The target is a cupin type-2 domain-containing protein from Bacteroidales, possibly one domain of it: MSNIKIMNKGEKYAHATIGCIKGFEGKQFVKEATEATSCEISLGTLQTGMLVPFFHNHKANEENYIILSGTGKFQVNDDVFEIGEGSVIRVSPGCDRNLKCTSAEPMTYICIQAKDGSLEGYTMTDAEITERENLL

The starting nanobody, numbered sequentially along its chain: QVQLVESGGGLVQAGGSLRLSCAASGSLDGEYIIGWYRQAPGKQRELVAAISDDGGINYADSVKGRFTISRDNAKNTVYLQMNSLKPGDTAVYYCNLQIITPEYWPVYWGQGTQVTVSS

Folding the sequences together gives this model.
Amino acid sequence: MSNIKIMNKGEKYAHATIGCIKGFEGKQFVKEATEATSCEISLGTLQTGMLVPFFHNHKANEENYIILSGTGKFQVNDDVFEIGEGSVIRVSPGCDRNLKCTSAEPMTYICIQAKDGSLEGYTMTDAEITERENLL
Amino acid sequence: QVQLVESGGGLVQAGGSLRLSCAASGSLDGEYIIGWYRQAPGKQRELVAAISDDGGINYADSVKGRFTISRDNAKNTVYLQMNSLKPGDTAVYYCNLQIITPEYWPVYWGQGTQVTVSS
Repeated sequence: MSNIKIMNKGEKYAHATIGCIKGFEGKQFVKEATEATSCEISLGTLQTGMLVPFFHNHKANEENYIILSGTGKFQVNDDVFEIGEGSVIRVSPGCDRNLKCTSAEPMTYICIQAKDGSLEGYTMTDAEITERENLL
Repeated sequence: QVQLVESGGGLVQAGGSLRLSCAASGSLDGEYIIGWYRQAPGKQRELVAAISDDGGINYADSVKGRFTISRDNAKNTVYLQMNSLKPGDTAVYYCNLQIITPEYWPVYWGQGTQVTVSS
């Protein structure tokens, strides 16, 4: 079983944690813990020199990778490029992809998988400023 | 929880051969990737070879044509046949298993086995 912990869960929001990302090795999906319905988020850590030894692609879903720490290389089909903290990589359906940690520290990342083309709104068109007592 | 036990390392002359074994506790069912990484002193751990549950195989370029990965499902054991060994192959070799489930892809490591290739 995963190391994911439910911190709070209700109809309007859910909060879960996998603890220290760098102390975790592998890939953890969070969809069931948060009951997400619009995308599948995973958090992963690759130790130095690690990669997934096989490529994969998706038939219908777009993936976005966000590198949180460490450095490495990312490959899409035959294209290879350097990645590091702050890199964001969108991969379209049908494209083979993989990534590798090349730094001494582990490379941590988020992968967000969603149906290609499903974004119908964004902050300027979907968001509304509201009034509420700040309790923070 | 899966335990991995490596064996077969040792000291060998350049040009020689060794066969590494990695035995997994319990049956390896479902989707998984199992294989070998190595780490030489002062260097980063690197992929050597891996085999998937459906038989796909990947080798590092530095070992292609010299090393062969295989498995015996009845014994839950993966092997690495290492031929034409070079001093540059000297390293601790680690068995690595990644189990693939819909919720979680845990990674397991063996304790490693030393391979030393003398000139």

All structures and binding effects here come from computation, and none has been checked by experiment.

## Round 1: Three sites

What do I57Y, N96R and V107H do to the starting design? Computed binding drops sharply. Binder Val107 had rested against target Glu25, while binder Ile57 and Asn96 only grazed target Phe54 and Met50. The variant has no reliable pose, so its contacts cannot reveal the cause.

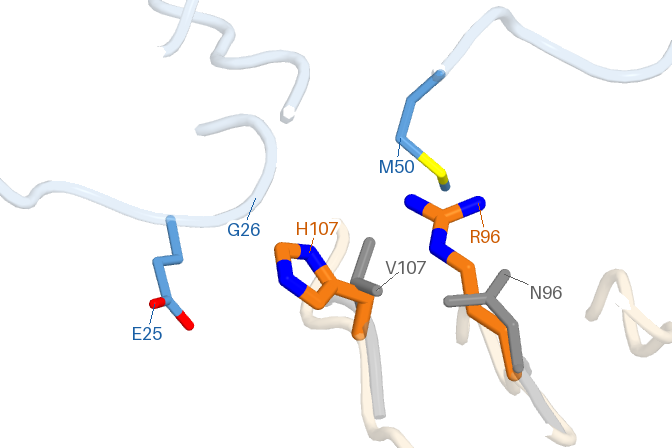
V107H and N96R near target Glu25, Gly26 and Met50, with old side chains gray, new ones orange and target residues blue. Throughout, dashed lines are the polar contacts of just the one model drawn; only those that persist from model to model count as bonds in the text.

## Round 2: Position 104

How does Y104D in CDR3 compare with the start? It is predicted to stabilize the complex and becomes the parent, the design that further changes build on. The tyrosine lay against target Met1, Ser2, Phe24, Lys27 and Gln28. Aspartate keeps all but Lys27 and adds a hydrogen bond to the Ser2 backbone. That bond may help, and the ring seems dispensable here.

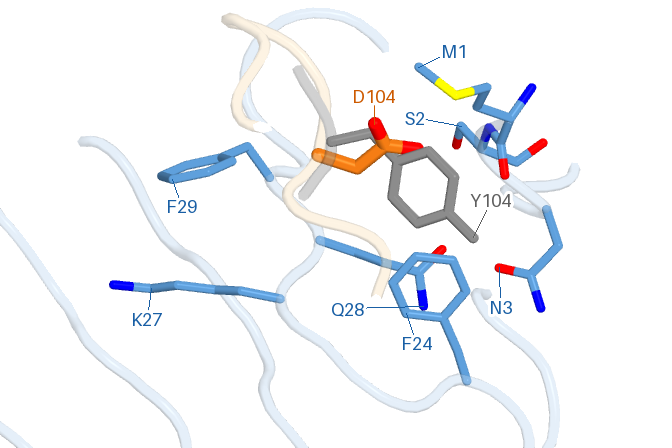
Y104D beside target Met1, Ser2, Phe24, Lys27 and Gln28.

## Round 3: CDR2

What follows from G56D, I57M and N58Q? Computed binding goes down, so the parent stays. Binder Asp56 gains contact with target Phe54, which Met57 still only skims. Binder Gln58 keeps touching Phe54 but loses the asparagine's hydrogen bond to the target Pro53 backbone, perhaps because the longer side chain misplaces its amide.

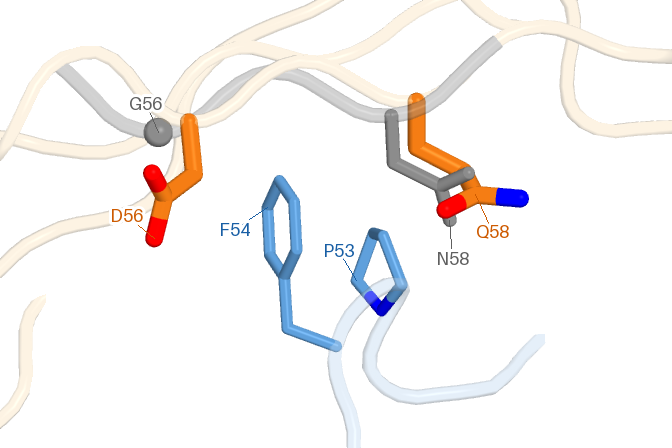
N58Q and G56D beside target Pro53 and Phe54.

## Round 4: CDR2 and CDR3

How do G56K, I57T and E103T fare? Computed binding goes up, and all three carry forward. Binder Glu103 had sat near the like charge of target Glu32. Threonine removes that pairing while keeping the backbone hydrogen bond with target Phe29. Binder Lys56 now lies against target Phe54, Thr57 remains peripheral, and Trp109 loses packing on target Glu25. Relief of repulsion is a plausible explanation, though no change is isolated.

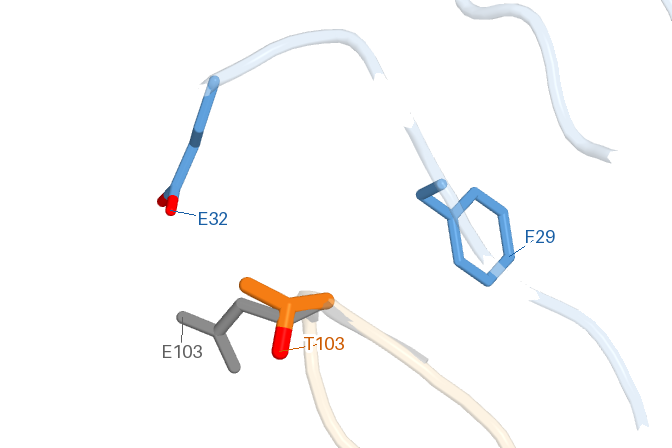
E103T near target Phe29 and Glu32.

## Round 5: Positions 56, 104 and 107

What happens with K56R, D104F and V107T? The set is predicted to destabilize the complex and is dropped. Binder Arg56 retains contact with target Phe54. Binder Phe104 reaches target Met1 but gives up the hydrogen bond to Ser2, while the more polar Thr107 loses touch with target Gly26. Either loss could contribute.

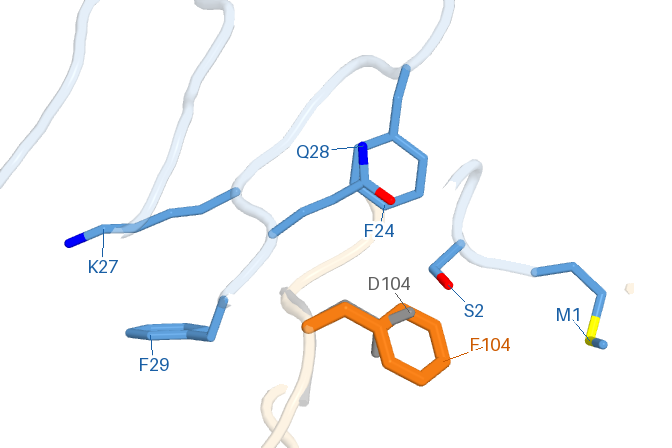
D104F beside target Met1, Ser2, Phe24 and Gln28.

## Round 6: Positions 52, 103 and 105

Where do S52A, T103N and W105L lead? Computed binding falls far below the parent's. Binder Ala52 still meets target Phe54, and Asn103 adds hydrogen bonds with target Gln28 and Glu32. Binder Leu105 touches target Lys27 and Phe29 as tryptophan did, but offers less surface. Meanwhile binder Asp104 and Pro106 both lose target Phe24, suggesting that the loop sits less snugly despite its extra bonds.

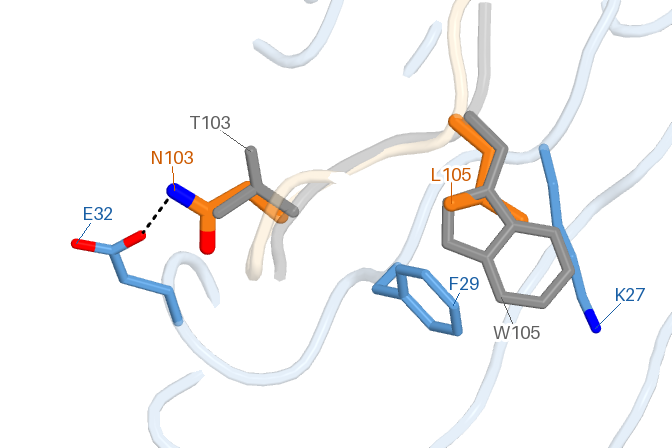
W105L and T103N near target Lys27, Phe29 and Glu32.

## Round 7: Position 106

What does P106G do alone? It is predicted to destabilize the complex severely. The binder's proline packed against target Phe24, and with glycine no dependable pose emerges. Proline both supplies a nonpolar ring and restricts the backbone, so glycine probably costs CDR3 its shape as well as a contact.

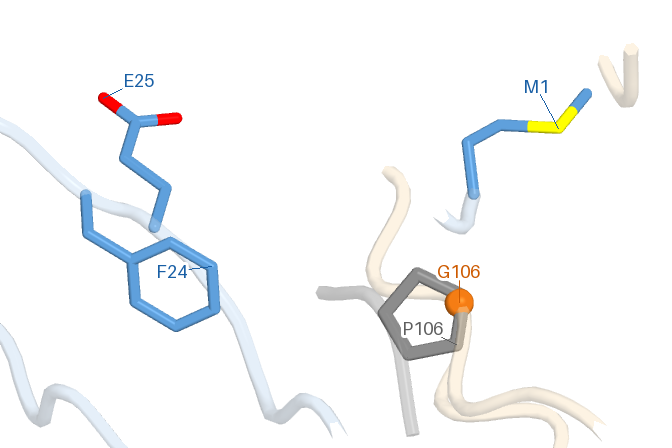
P106G near target Met1, Phe24 and Glu25.

## Round 8: Positions 57, 104 and 108

How does the parent respond to T57S, D104N and Y108W? Computed binding holds about level, and the parent is kept. Binder Ser57 stays at the fringe of target Phe54, and Trp108 loses the tyrosine's faint touch on target Met1. Binder Asn104 keeps target Phe24 and Gln28 but loses Ser2, so that hydrogen bond appears not to be essential.

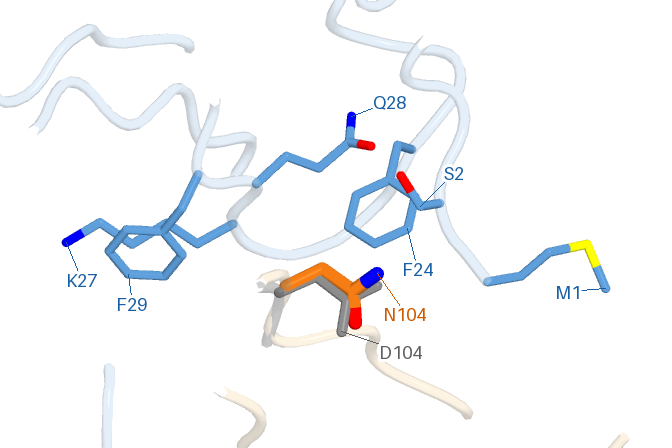
D104N near target Ser2, Phe24 and Gln28.

## Round 9: Positions 50, 51 and 58

What comes of A50N, I51T and N58F? Computed binding goes down steeply, and the nanobody docks differently. In the parent, binder Ala50 packs on target Pro53, Asn58 bonds to its backbone, and Ile51 brushes target Phe54. Now Asn50 and Phe58 meet target Thr48 instead, and Thr51 has no steady contact. Phenylalanine cannot make the asparagine's bond, and a larger polar residue at 50 may fit poorly against proline.

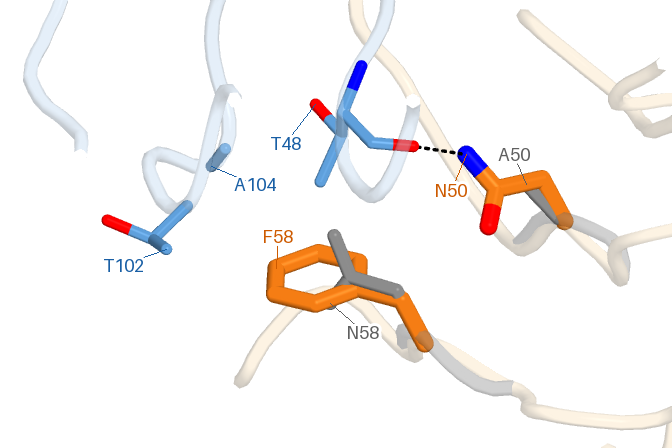
N58F and A50N near target Thr48, Thr102 and Ala104, with the old binder laid onto the new pose.

## Round 10: Positions 33, 52 and 108

What is the effect of I33G, S52M and Y108R? Predicted stability falls greatly, with no trustworthy pose. Binder Ile33 in CDR1 had covered target Pro53 and Phe54, Ser52 also met Phe54, and Tyr108 hardly reached target Met1. Glycine removes a hydrophobic side chain and methionine may crowd Phe54, but their effects cannot be separated.

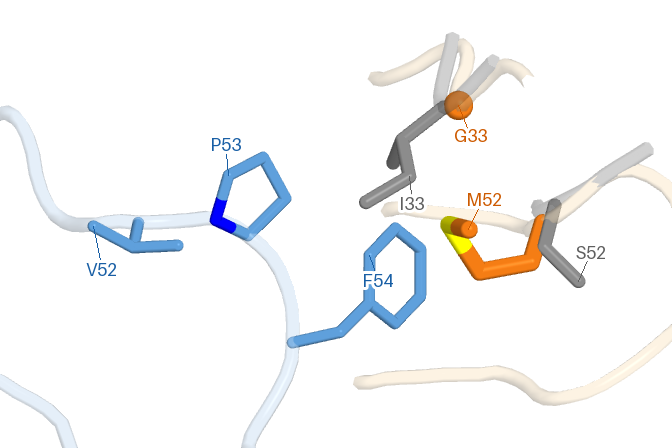
I33G and S52M near target Val52, Pro53 and Phe54.

## Round 11: Serine and threonine

What about T57S, T103S and D104T? Computed binding is essentially unchanged, so the parent remains. Binder Ser57 stays marginal, and Ser103 preserves the backbone bond with target Phe29. Binder Thr104 touches target Ser2 and Phe24 but loses Gln28 and the Ser2 hydrogen bond. Small polar residues seem broadly interchangeable here.

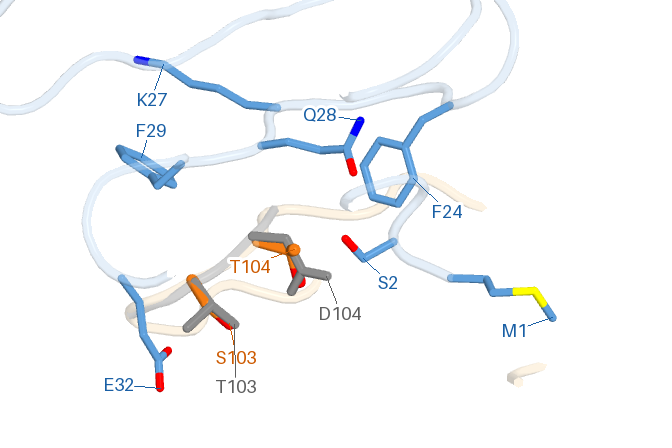
D104T and T103S near target Ser2, Phe24, Gln28 and Phe29.

## Round 12: Positions 56, 102 and 103

How do K56V, P102I and T103M compare? They are predicted to destabilize the complex and are set aside. Binder Val56 keeps target Phe54, and Ile102, like the proline, scarcely touches target Phe29. Binder Met103 adds a backbone bond to target Gln28 and lies against Glu32. A nonpolar side chain beside a charge, or a looser loop without proline, might be responsible, but the contacts show no clear cause.

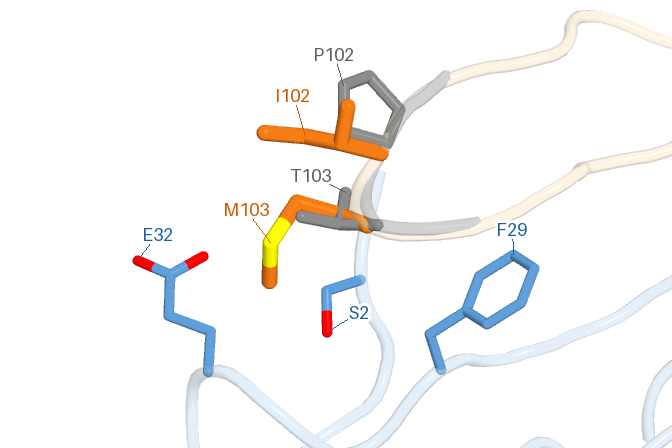
T103M and P102I near target Ser2, Phe29 and Glu32.

## Round 13: Position 28

What does L28I do in CDR1? Predicted stability stays much the same, as might be expected when neither side chain makes lasting contact with the target. The parent keeps leucine.

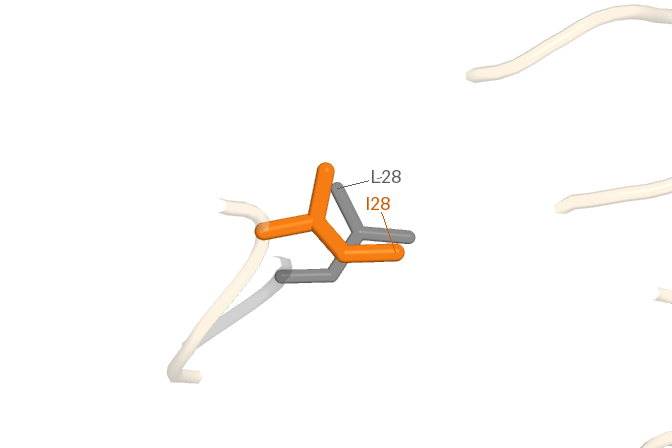
L28I, with no target residue close enough to draw.

## Round 14: Positions 52, 98 and 104

What results from S52T, Q98I and D104Y? Computed binding goes up, making this the new parent. Binder Gln98 only grazed target Val52, whereas isoleucine packs on both Met50 and Val52, a hydrophobic match that may explain the gain. Binder Thr52 keeps target Phe54, and Tyr104 trades the Ser2 hydrogen bond for contact with target Met1. Binder Gln44, Leu47 and Ala50 add packing on target Thr102, Leu51 and Phe54 respectively, while Lys56 loses Phe54. Since aspartate beat tyrosine in round 2, the reversal at 104 may simply be carried by the other changes.

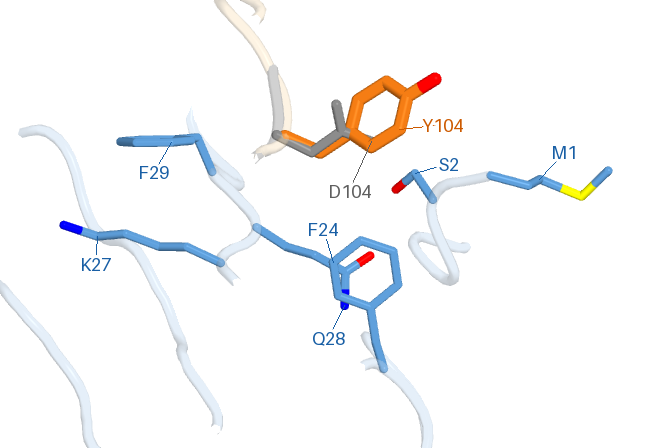
D104Y beside target Met1, Ser2, Phe24 and Gln28.

## Round 15: Position 107

How does V107R fare alone? Computed binding drops heavily, and valine stays. Arginine keeps the backbone bond with target Glu25 and adds one to the target Leu51 backbone, but loses Gly26 and Met50. Binder Tyr37 loses its own bond to Leu51, and Gln44 and Leu47 shed their recently gained packing. The long, charged side chain seems to disrupt the neighboring framework contacts.

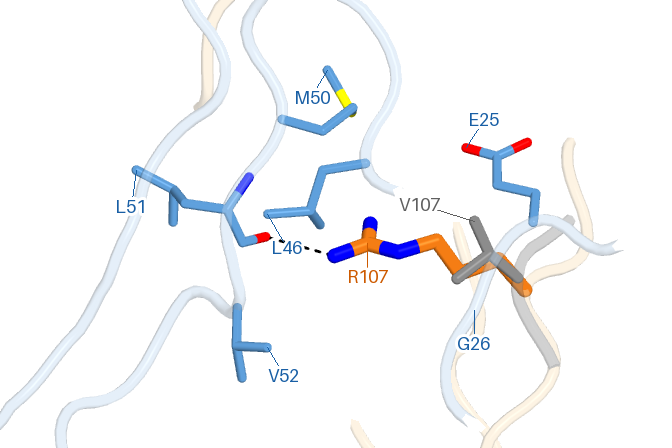
V107R among target Glu25, Gly26, Met50 and Leu51.

## Round 16: Three CDR3 sites

What do Y104R, P106R and V107Y bring? They are predicted to destabilize the complex, so the parent stands. Binder Arg104 bonds to the target Met1 backbone but loses Ser2, and Arg106 keeps target Phe24 without proline's rigidity. Binder Tyr107 additionally reaches target Leu46, and Trp105 gains target Val52. However, binder Ile98 loses target Met50, and Gln44 and Leu47 again lose packing, possibly because of the bulk at 107.

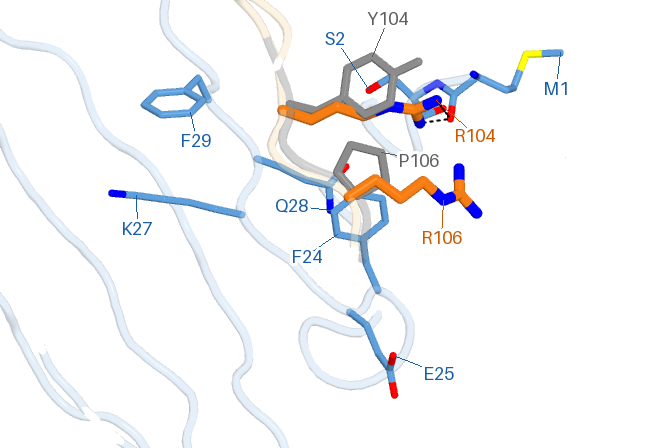
Y104R and P106R near target Met1, Ser2, Phe24 and Gln28.

## The final design

The best design comes from round 14, with computed binding far above the start and a confidently modeled interface. It carries S52T, G56K, I57T, Q98I and E103T, with position 104 back at tyrosine.

Its sequence is: QVQLVESGGGLVQAGGSLRLSCAASGSLDGEYIIGWYRQAPGKQRELVAAITDDGKTNYADSVKGRFTISRDNAKNTVYLQMNSLKPGDTAVYYCNLIIITPTYWPVYWGQGTQVTVSS

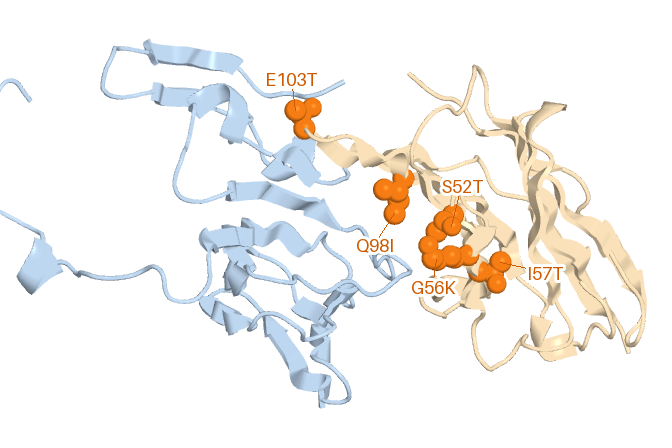
The final complex, with the target pale blue, the binder pale orange and side chains that differ from the start as orange spheres.

## What the target wants

The predictions favor a CDR3 whose backbone pairs with target Glu25, Lys27 and Phe29 through binder positions 107, 105 and 103. They favor a small, uncharged polar residue at 103, a broad tryptophan at 105, a rigid proline at 106 and a compact, nonpolar valine at 107. Position 104 accepts tyrosine or small polar residues, while 28, 57 and 108 make little or no contact.

The target's stretch from Met50 to Phe54 appears to want close, largely nonpolar packing from binder Ile33, Leu47, Ala50 and Ile98, with serine or threonine at 52. Binder Tyr37, Gln44 and Asn58 add hydrogen bonds to the target backbone, and Trp109 bonds to target Glu25.

Glycine at 106 and arginine at 107 are the clearest things to avoid. Grouped changes also argue, less firmly, against a negative charge near target Glu32, bulk at 50 or 52, and replacing binder Ile33, Asn58 or Trp105.